The target is the solute-binding protein family 3/N-terminal domain-containing protein from Bradyrhizobium diazoefficiens.

Target sequence: MIADREAQGETHLRISKPYYRTGVALAVPSASTLTSFKSLNEHTKVGVQVGSVAAMIISQRHVPTSTFGFESDSLEALSNNEIDAAAVTPTVASYFNLTHPDKALRILDRDESTVDLNWNVAVGMVRPDDALREAMDGALDRLRTDGTVDRIYKSYGVVLQAPR

Starting binder sequence: SVRQVFVGGTEVVPLSEADDSDEIFDAEPGEAIIAEAIAENIARELDEDAVVEADEERDIRDIYFRFRGRTYRFRLRIVR

The predicted pose of the binder on its target:
């Protein structure tokens, strides 16, 4: 819902059909025994982005958190063993691994059953006419169908998921 | 519920006025790189002669394309 709130604040902003689905995952050290969000407990310190839905949900489960301005800052802290896990989007974690191959982290599967931790991604348009909106959606459909969107995400190690 | 990635803004205005309506995508570097690649591919689907301009001092990447006689712009800002 976070993206919906941002879009609702712009009276002239329109959105395309979505082209990608993502959400919050856990990043952990390679040796970690954590397997999922359900593995988190009162002894697991989790890095979270300030103001994020993940920060709210994890803290409501009485899991201790450390708060960071950027997801990438939490990954740095994780790589320095300052925290036990980081709640981050897979894109940010995968990019961290590509740019820090000597500090590679395990990216656990997202919990897709938690609605507020998963979302679609789309293109925003300022005051588009109908022709542009249709052309944008058409271009996105072709780029998804011919594998271009998949190839772009794969080149950064991101697990691919179609929008729902 | 959709989390929107705003790759940039488009508007039917003279090009000199486009800068006043900038919707800038603030994202982590990994998110910005992917958003740029998606925007460039969209732009080239619509205009094979689409142009990418970079302003590295301001961390802004602009992608221009023409569609039905009008010029449109994606603008991205990479958060440092």
């Amino acid at each position: 819902m976070i993206a919906d709130r941002e879009a609702q604040g712009e009276t002239h902003l329109r959105i395309s059909k979505p082209y990608y689905r993502t959400g919050v995952a856990l990043a952990v050290p390679s040796a970690s025994t954590l397997t999922s969000f359900k593995s988190l407990n009162e002894h697991t310190k989790v890095g979270v982005q300030v103001g994020s839905v993940a920060a709210m949900i994890i803290s409501q489960r009485h899991v201790p958190t450390s708060t960071f301005g950027f997801e990438s800052d939490s990954l740095e802290a994780l790589s320095n063993n300052e925290i036990d896990a980081a709640a981050v989007t897979p894109t940010v974690a995968s990019y961290f691994n590509l740019t820090h191959p000597d500090k590679a982290l395990r990216i656990l599967d997202r919990d897709e059953s938690t609605v507020d931790l998963n979302w679609n991604v789309a293109v925003g348009m300022v005051r588009p006419d109908d022709a542009l909106r249709e052309a944008m959606d058409g271009a996105l459909d072709r780029l998804r169908t011919d594998g271009t969107v998949d190839r772009i995400y794969k080149s950064y190690g991101v697990v691919l998921q179609a929008p729902r | 519920s959709v989390r929107q990635v705003f790759v940039g803004g488009t508007e039917v205005v003279p090009l000199s006025e486009a800068d006043d309506s900038d919707e800038i995508f603030d994202a982590e570097p990994g998110e910005a790189i992917i958003a740029e690649a998606i925007a460039e591919n969209i732009a080239r689907e619509l205009d094979e002669d689409a142009v990418v301009e970079a302003d590295e001092e301001r961390d802004i990447r602009d992608i221009y394309f023409r569609f039905r006689g009008r010029t449109y712009r994606f603008r991205l800002r990479i958060v440092r």

All structures and outcomes here are computed, and none rests on a binding measurement.

## Candidate 1

The predicted effect of Glu11→Asp, Phe65→Met and Phe67→Tyr on binding, judged against the starting template, is a reduction. In a binder strand, Phe67 packs against the target's helical Ala131, Leu132 and Ala135, whereas Tyr67 retains only Ala135, and the pose shifts. A hydroxyl may suit this nonpolar patch poorly, although the change is not isolated. Position 11 makes no stable contact in either form, and position 65 still only grazes target Leu132.

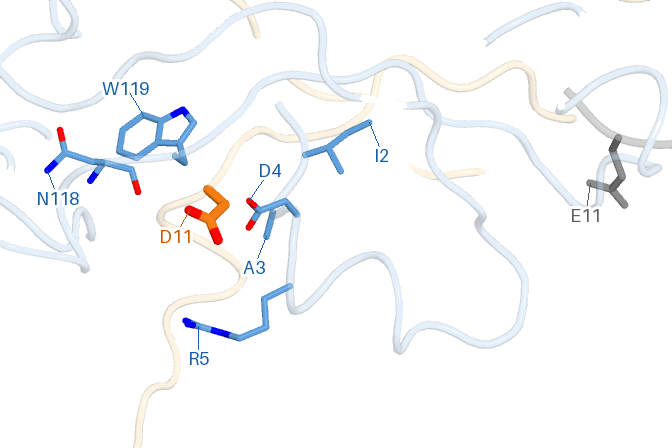
Glu11→Asp near target Asp4, Arg5 and Trp119, with the old binder overlaid on the new pose; the old side chain is gray, the new one orange and target residues blue. Only one of the repeated predictions is pictured each time, with dashes for its possible hydrogen bonds; the description keeps to bonds found in a majority of the models.

## Candidate 2

With Glu31→Leu in place, predicted binding stays level. Glu31, in the binder's first helix, touches target Val92 and lies near the like-charged Glu71. Leucine removes that charge and adds contact with target Thr91, but neither brings an evident benefit.

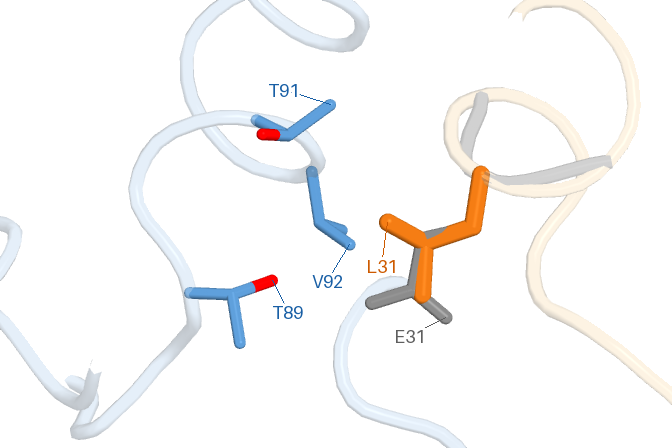
Glu31→Leu beside target Thr89, Thr91 and Val92.

## Candidate 3

The variant carrying Glu11→Gln, Phe65→Leu and Phe67→Met shows a large loss in predicted affinity. Met67 keeps target Leu132 and Ala135 but loses Ala131, Leu65 no longer reaches Leu132, and Gln11 merely brushes target Val126. Removing two neighboring aromatic rings may loosen both this patch and the binder's core. As in candidate 1, their contributions cannot be separated.

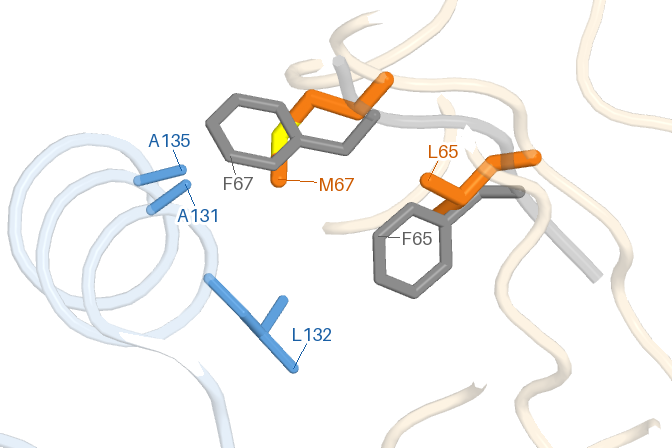
Phe67→Met and Phe65→Leu with target Ala131, Leu132 and Ala135.

## Candidate 4

Once Glu28→Asp, Ile33→Pro and Ile34→Val are introduced, the modelled interaction persists essentially unaltered. In the loop before the binder's first helix, Asp28 preserves glutamate's hydrogen bonds to the target's Glu71 backbone and Ser72, though its charge sits close to Glu71. Within the helix, Pro33 still meets target Tyr95 and Tyr156, while Val34 keeps Tyr153 and Tyr156 and adds Thr91. The smaller residues appear to fill the same roles.

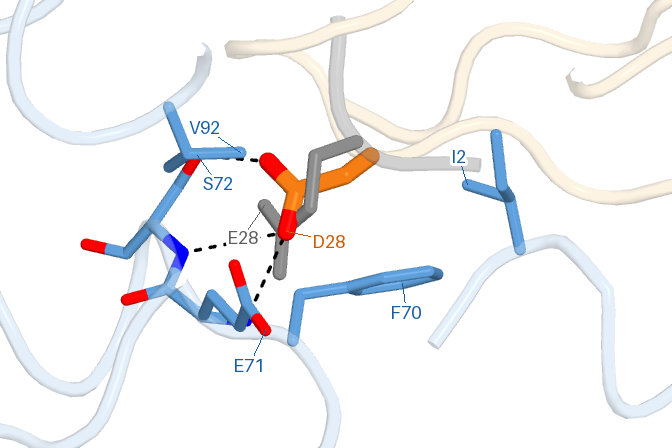
Glu28→Asp among target Phe70, Glu71, Ser72 and Val92.

## Candidate 5

The computed effect of Val5→Phe, Glu23→Arg and Ile24→Val is neutral. Val5, in the binder's first strand, forms a backbone hydrogen bond with target Ala122 that Phe5 lacks, suggesting that this pairing is dispensable. Binder loop positions 23 and 24 have no persistent target contact before or after.

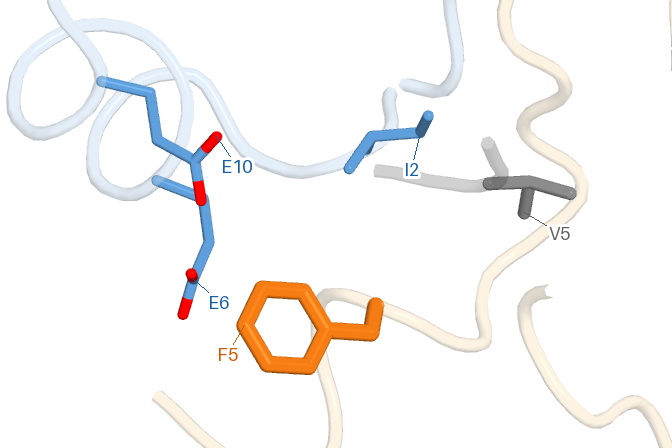
Val5→Phe near target Ile2, Glu6 and Glu10, with the old binder overlaid on the new pose.

## Candidate 6

With Val79→Leu, predicted binding holds steady. Neither side chain engages the target consistently from the binder's C-terminal loop. Elsewhere, binder Glu11 gains contact with target Val126, to no apparent advantage.

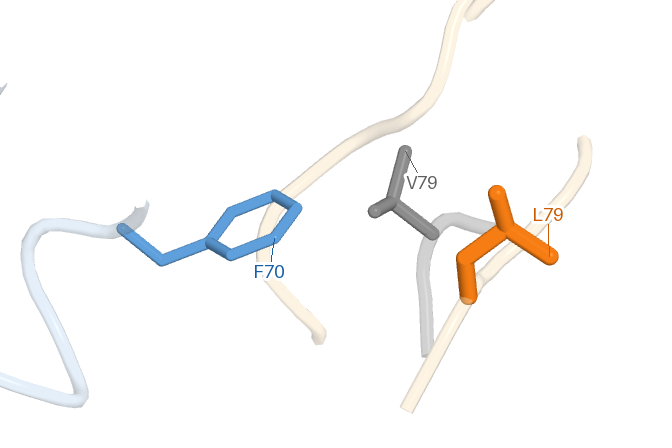
Val79→Leu and target Phe70.

## Candidate 7

Combining Gln4→Arg, Val5→Phe and Ile34→Val gives no clear change in predicted affinity. Arg4 gives up glutamine's contact with target Ile15, and Phe5 trades the backbone bond to target Ala122 for packing against Met1 and Trp119. Val34 retains target Tyr153 and Tyr156. Phe5 behaves differently here than in candidate 5, so the binder's N-terminus may be loosely positioned.

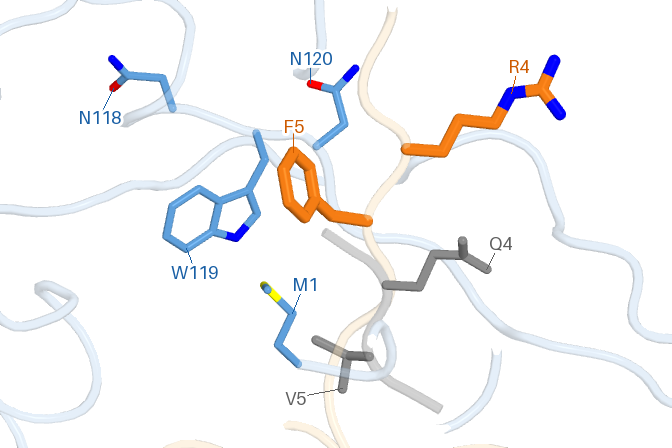
Val5→Phe and Gln4→Arg near target Met1, Trp119 and Asn120, with the old binder overlaid on the new pose.

## Candidate 8

After Glu31→Pro is introduced, the computed interaction remains about as strong. Like leucine, proline sheds the charge near target Glu71 and rests against Thr91 and Val92. Proline is often tolerated in the opening turn of a helix, which may explain why it costs nothing here.

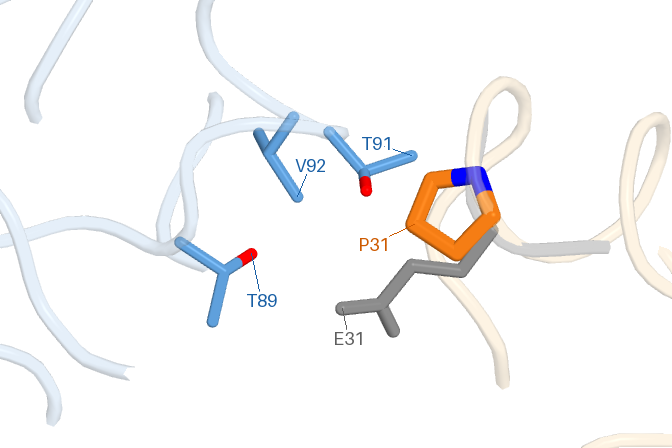
Glu31→Pro beside target Thr89, Thr91 and Val92.

## Candidate 9

The predicted effect of Arg3→Gln, Val5→Gly and Glu11→Ser is neutral, although the pose shifts. Position 3 loses its faint contact with target Trp119 and Asn120, and Gly5 only skims Trp119 instead of pairing with Ala122. Ser11, in the binder's second strand, gains contact with target Gly124. This edge of the interface seems able to rearrange at little cost.

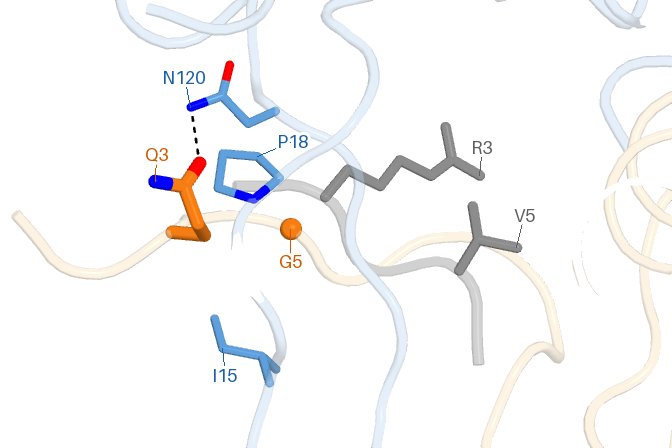
Arg3→Gln and Val5→Gly near target Ile15, Pro18 and Asn120, with the old binder overlaid on the new pose.

## Candidate 10

With Glu11→Ala, Pro29→Ala and Val79→Leu in place, predicted binding rises. Ala11 lies against target Gly124, where glutamate had no stable partner, and Ala29 keeps proline's contact with target Tyr95. Leu79 and the binder's Arg80 now pack against target Phe70, while binder Ile34 and Ile38 add target Thr91 and Tyr153, respectively.

A small residue at position 11 may let the strands approach, but Ser11 also reached Gly124 in a neutral candidate, and Leu79 alone was neutral. No single change can be credited. All three carry forward as the new template.

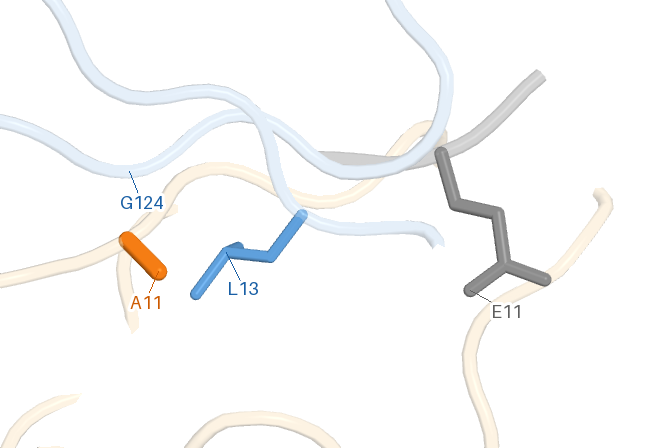
Glu11→Ala with target Leu13 and Gly124, the old binder overlaid on the new pose.

## Candidate 11

The Val7→Tyr variant shows no change in predicted affinity relative to the new template. In the binder's first strand, valine's marginal contacts with target Asn120 and Val121 give way to tyrosine packing against Met1. A contact at the target's chain end may be too mobile to contribute much.

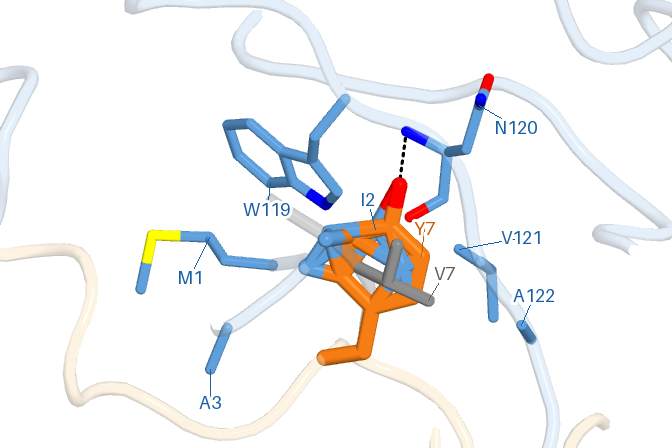
Val7→Tyr near target Met1, Asn120 and Val121.

## Candidate 12

Once Val7→Ala is introduced, the modelled interaction is about the same. Alanine settles against target Trp119 in place of valine's light contacts. Since larger and smaller residues fare alike, position 7 appears to impose little size preference in this template.

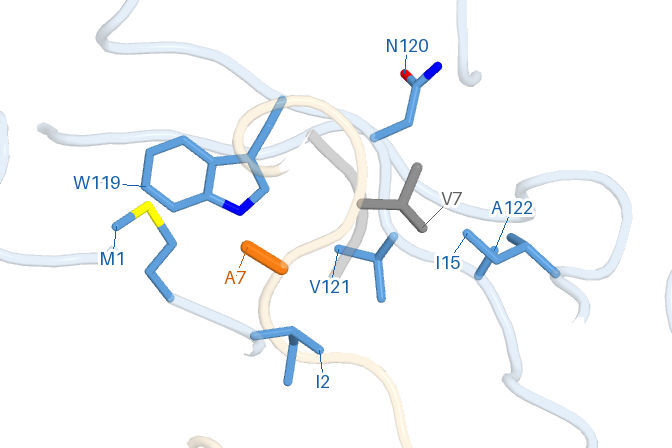
Val7→Ala near target Trp119, Asn120 and Val121.

## Candidate 13

The predicted effect of Phe6→Tyr, Glu28→Tyr and Leu46→Val is a reduction in binding, and the template stands. Tyr28 keeps target Phe70 and hydrogen-bonds to Gln49, but forfeits glutamate's bonds to the Glu71 backbone and Ser72. In the binder's first helix, Val46 only grazes target Ala135 and Ala139, which leucine packs against. The binder's tail also loses its Leu79 contact with target Phe70 and its Arg80 salt bridge to Asp73.

These losses plausibly outweigh the new packing of Tyr6 against target Ala3 and Ile15, though the changes are not tested separately.

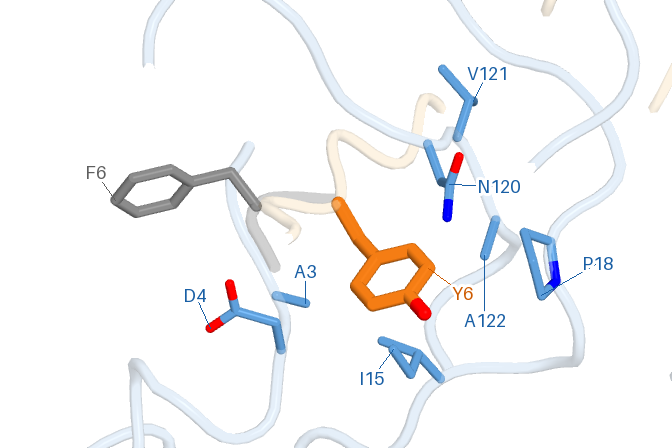
Phe6→Tyr near target Ala3, Ile15 and Asn120.

## Candidate 14

With Pro14→Ser, Ala37→Gly and Phe74→Arg, predicted binding falls sharply, and no reliable pose emerges. In the template, Pro14 lightly touches target Val126, Ala37 packs against Ile152, and Phe74, in a binder strand, covers Val123. Glycine could destabilize the helix, and arginine would put a charge on a nonpolar surface. Without a dependable structure, both explanations remain conjecture.

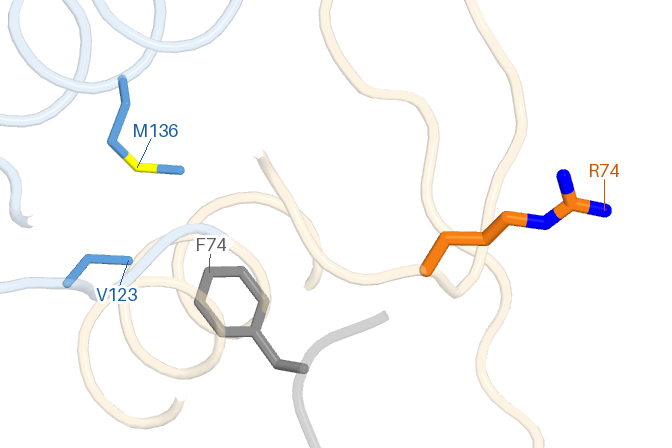
Phe74→Arg near target Val123 and Met136, with the variant overlaid on the template's pose.

## Candidate 15

The variant with Val5→Ala, Glu17→Leu and Phe74→His shows a large loss in predicted affinity and adopts a different pose. His74 leaves target Val123 for Tyr156, Leu17 cannot form glutamate's salt bridge with target Arg127, and position 5 loses its slight contact with Asn120. Both candidates with a polar replacement for Phe74 fare poorly, suggesting a need for a hydrophobic residue there, although each carries other changes.

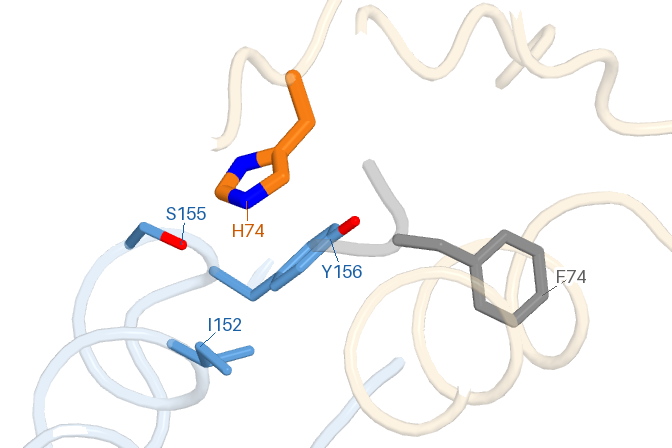
Phe74→His near target Ile152, Ser155 and Tyr156, with the old binder overlaid on the new pose.

## Candidate 16

Once Glu31→Lys is introduced, the computed interaction stays comparable. Glutamate makes only glancing contact with target Thr91 in this template, whereas lysine forms a salt bridge with Glu71 and packs against Thr89 and Val92. The added contacts do not explain the level result, but it agrees with the tolerance of leucine and proline here.

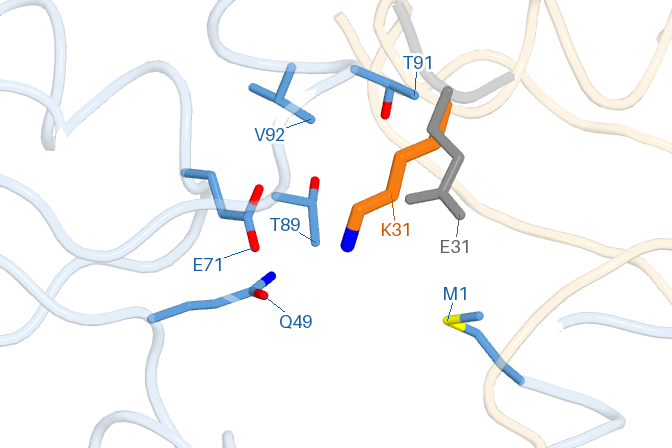
Glu31→Lys among target Glu71, Thr89 and Val92.

## Candidate 17

The predicted effect of Pro14→Leu, judged against the template, is an improvement, and the change is kept. In the binder's second strand, proline only brushes target Val126, whereas leucine packs against Leu13 and Gly124. The pose shifts: binder Thr10 and Val12 lose their backbone bonds to target Gly124, and Ala11 leaves that residue. Binder Ala11, Val13 and Leu15 now pair along the target strand from Asn120 to Val126.

Proline lacks a backbone NH and fits regular sheets poorly, so leucine may permit this new register as well as add nonpolar packing. Ser14 also removed the proline, but its companion changes in candidate 14 obscure any comparison.

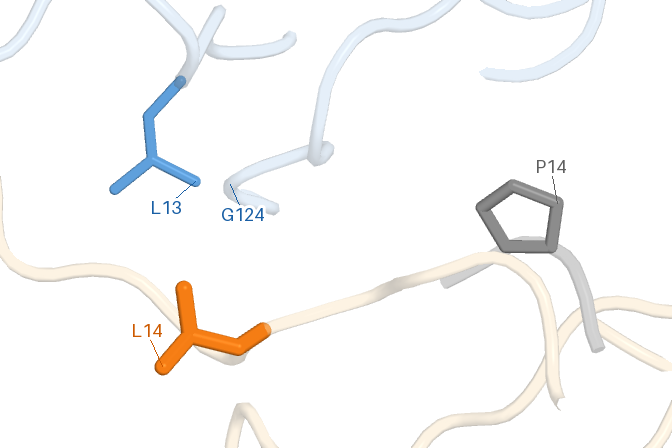
Pro14→Leu with target Leu13 and Gly124, the old binder overlaid on the new pose.

## Final design

Candidate 17 is the best design overall, carrying Glu11→Ala, Pro14→Leu, Pro29→Ala and Val79→Leu. Its predicted binding is far better than that of the starting binder, and its interface is modelled with confidence.

Final sequence: SVRQVFVGGTAVVLLSEADDSDEIFDAEAGEAIIAEAIAENIARELDEDAVVEADEERDIRDIYFRFRGRTYRFRLRILR

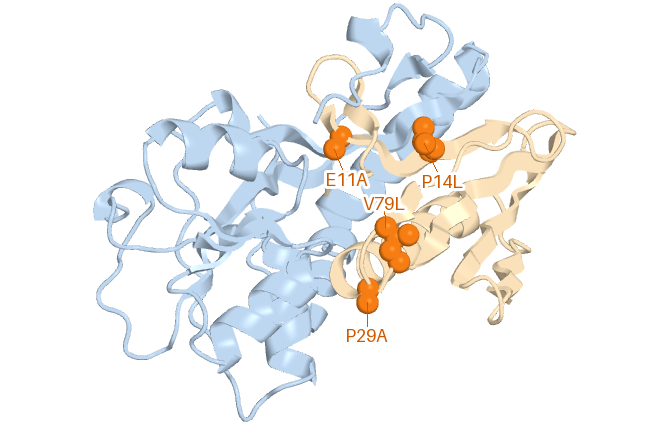
The final complex, with the target pale blue, the binder pale orange and side chains that differ from the start as orange spheres.

## What the predictions favor

The predictions favor a binder strand, spanning positions 11 to 15, that pairs with the target's Asn120 to Val126. Leucine is preferred to proline at position 14, the only gain traced to a single change. Alanine at 11 accompanies the other gain.

The target's helices call for nonpolar side chains. Binder Ile33, Ile34, Ala37 and Ile38 cover target Tyr95, Ile152, Tyr153 and Tyr156, while Ile42 and Leu46 cover the stretch from Ala135 to Leu143. Binder Phe67 fits target Ala131, Leu132 and Ala135, and Phe74 fits Val123. At the margins, an acidic residue at binder position 28 bonds to the target's Glu71 backbone and Ser72, Leu79 meets Phe70, and binder Glu45 and Arg80 form salt bridges with target Arg142 and Asp73.

Binder positions 5, 7 and 31 tolerate varied side chains, with no predicted reward for their extra contacts. The changes to avoid, each inferred from combined changes, are polar residues at 74, replacement of the phenylalanines at 65 and 67, tyrosine at 28, loss of the acid at 17, and smaller residues at 37 or 46.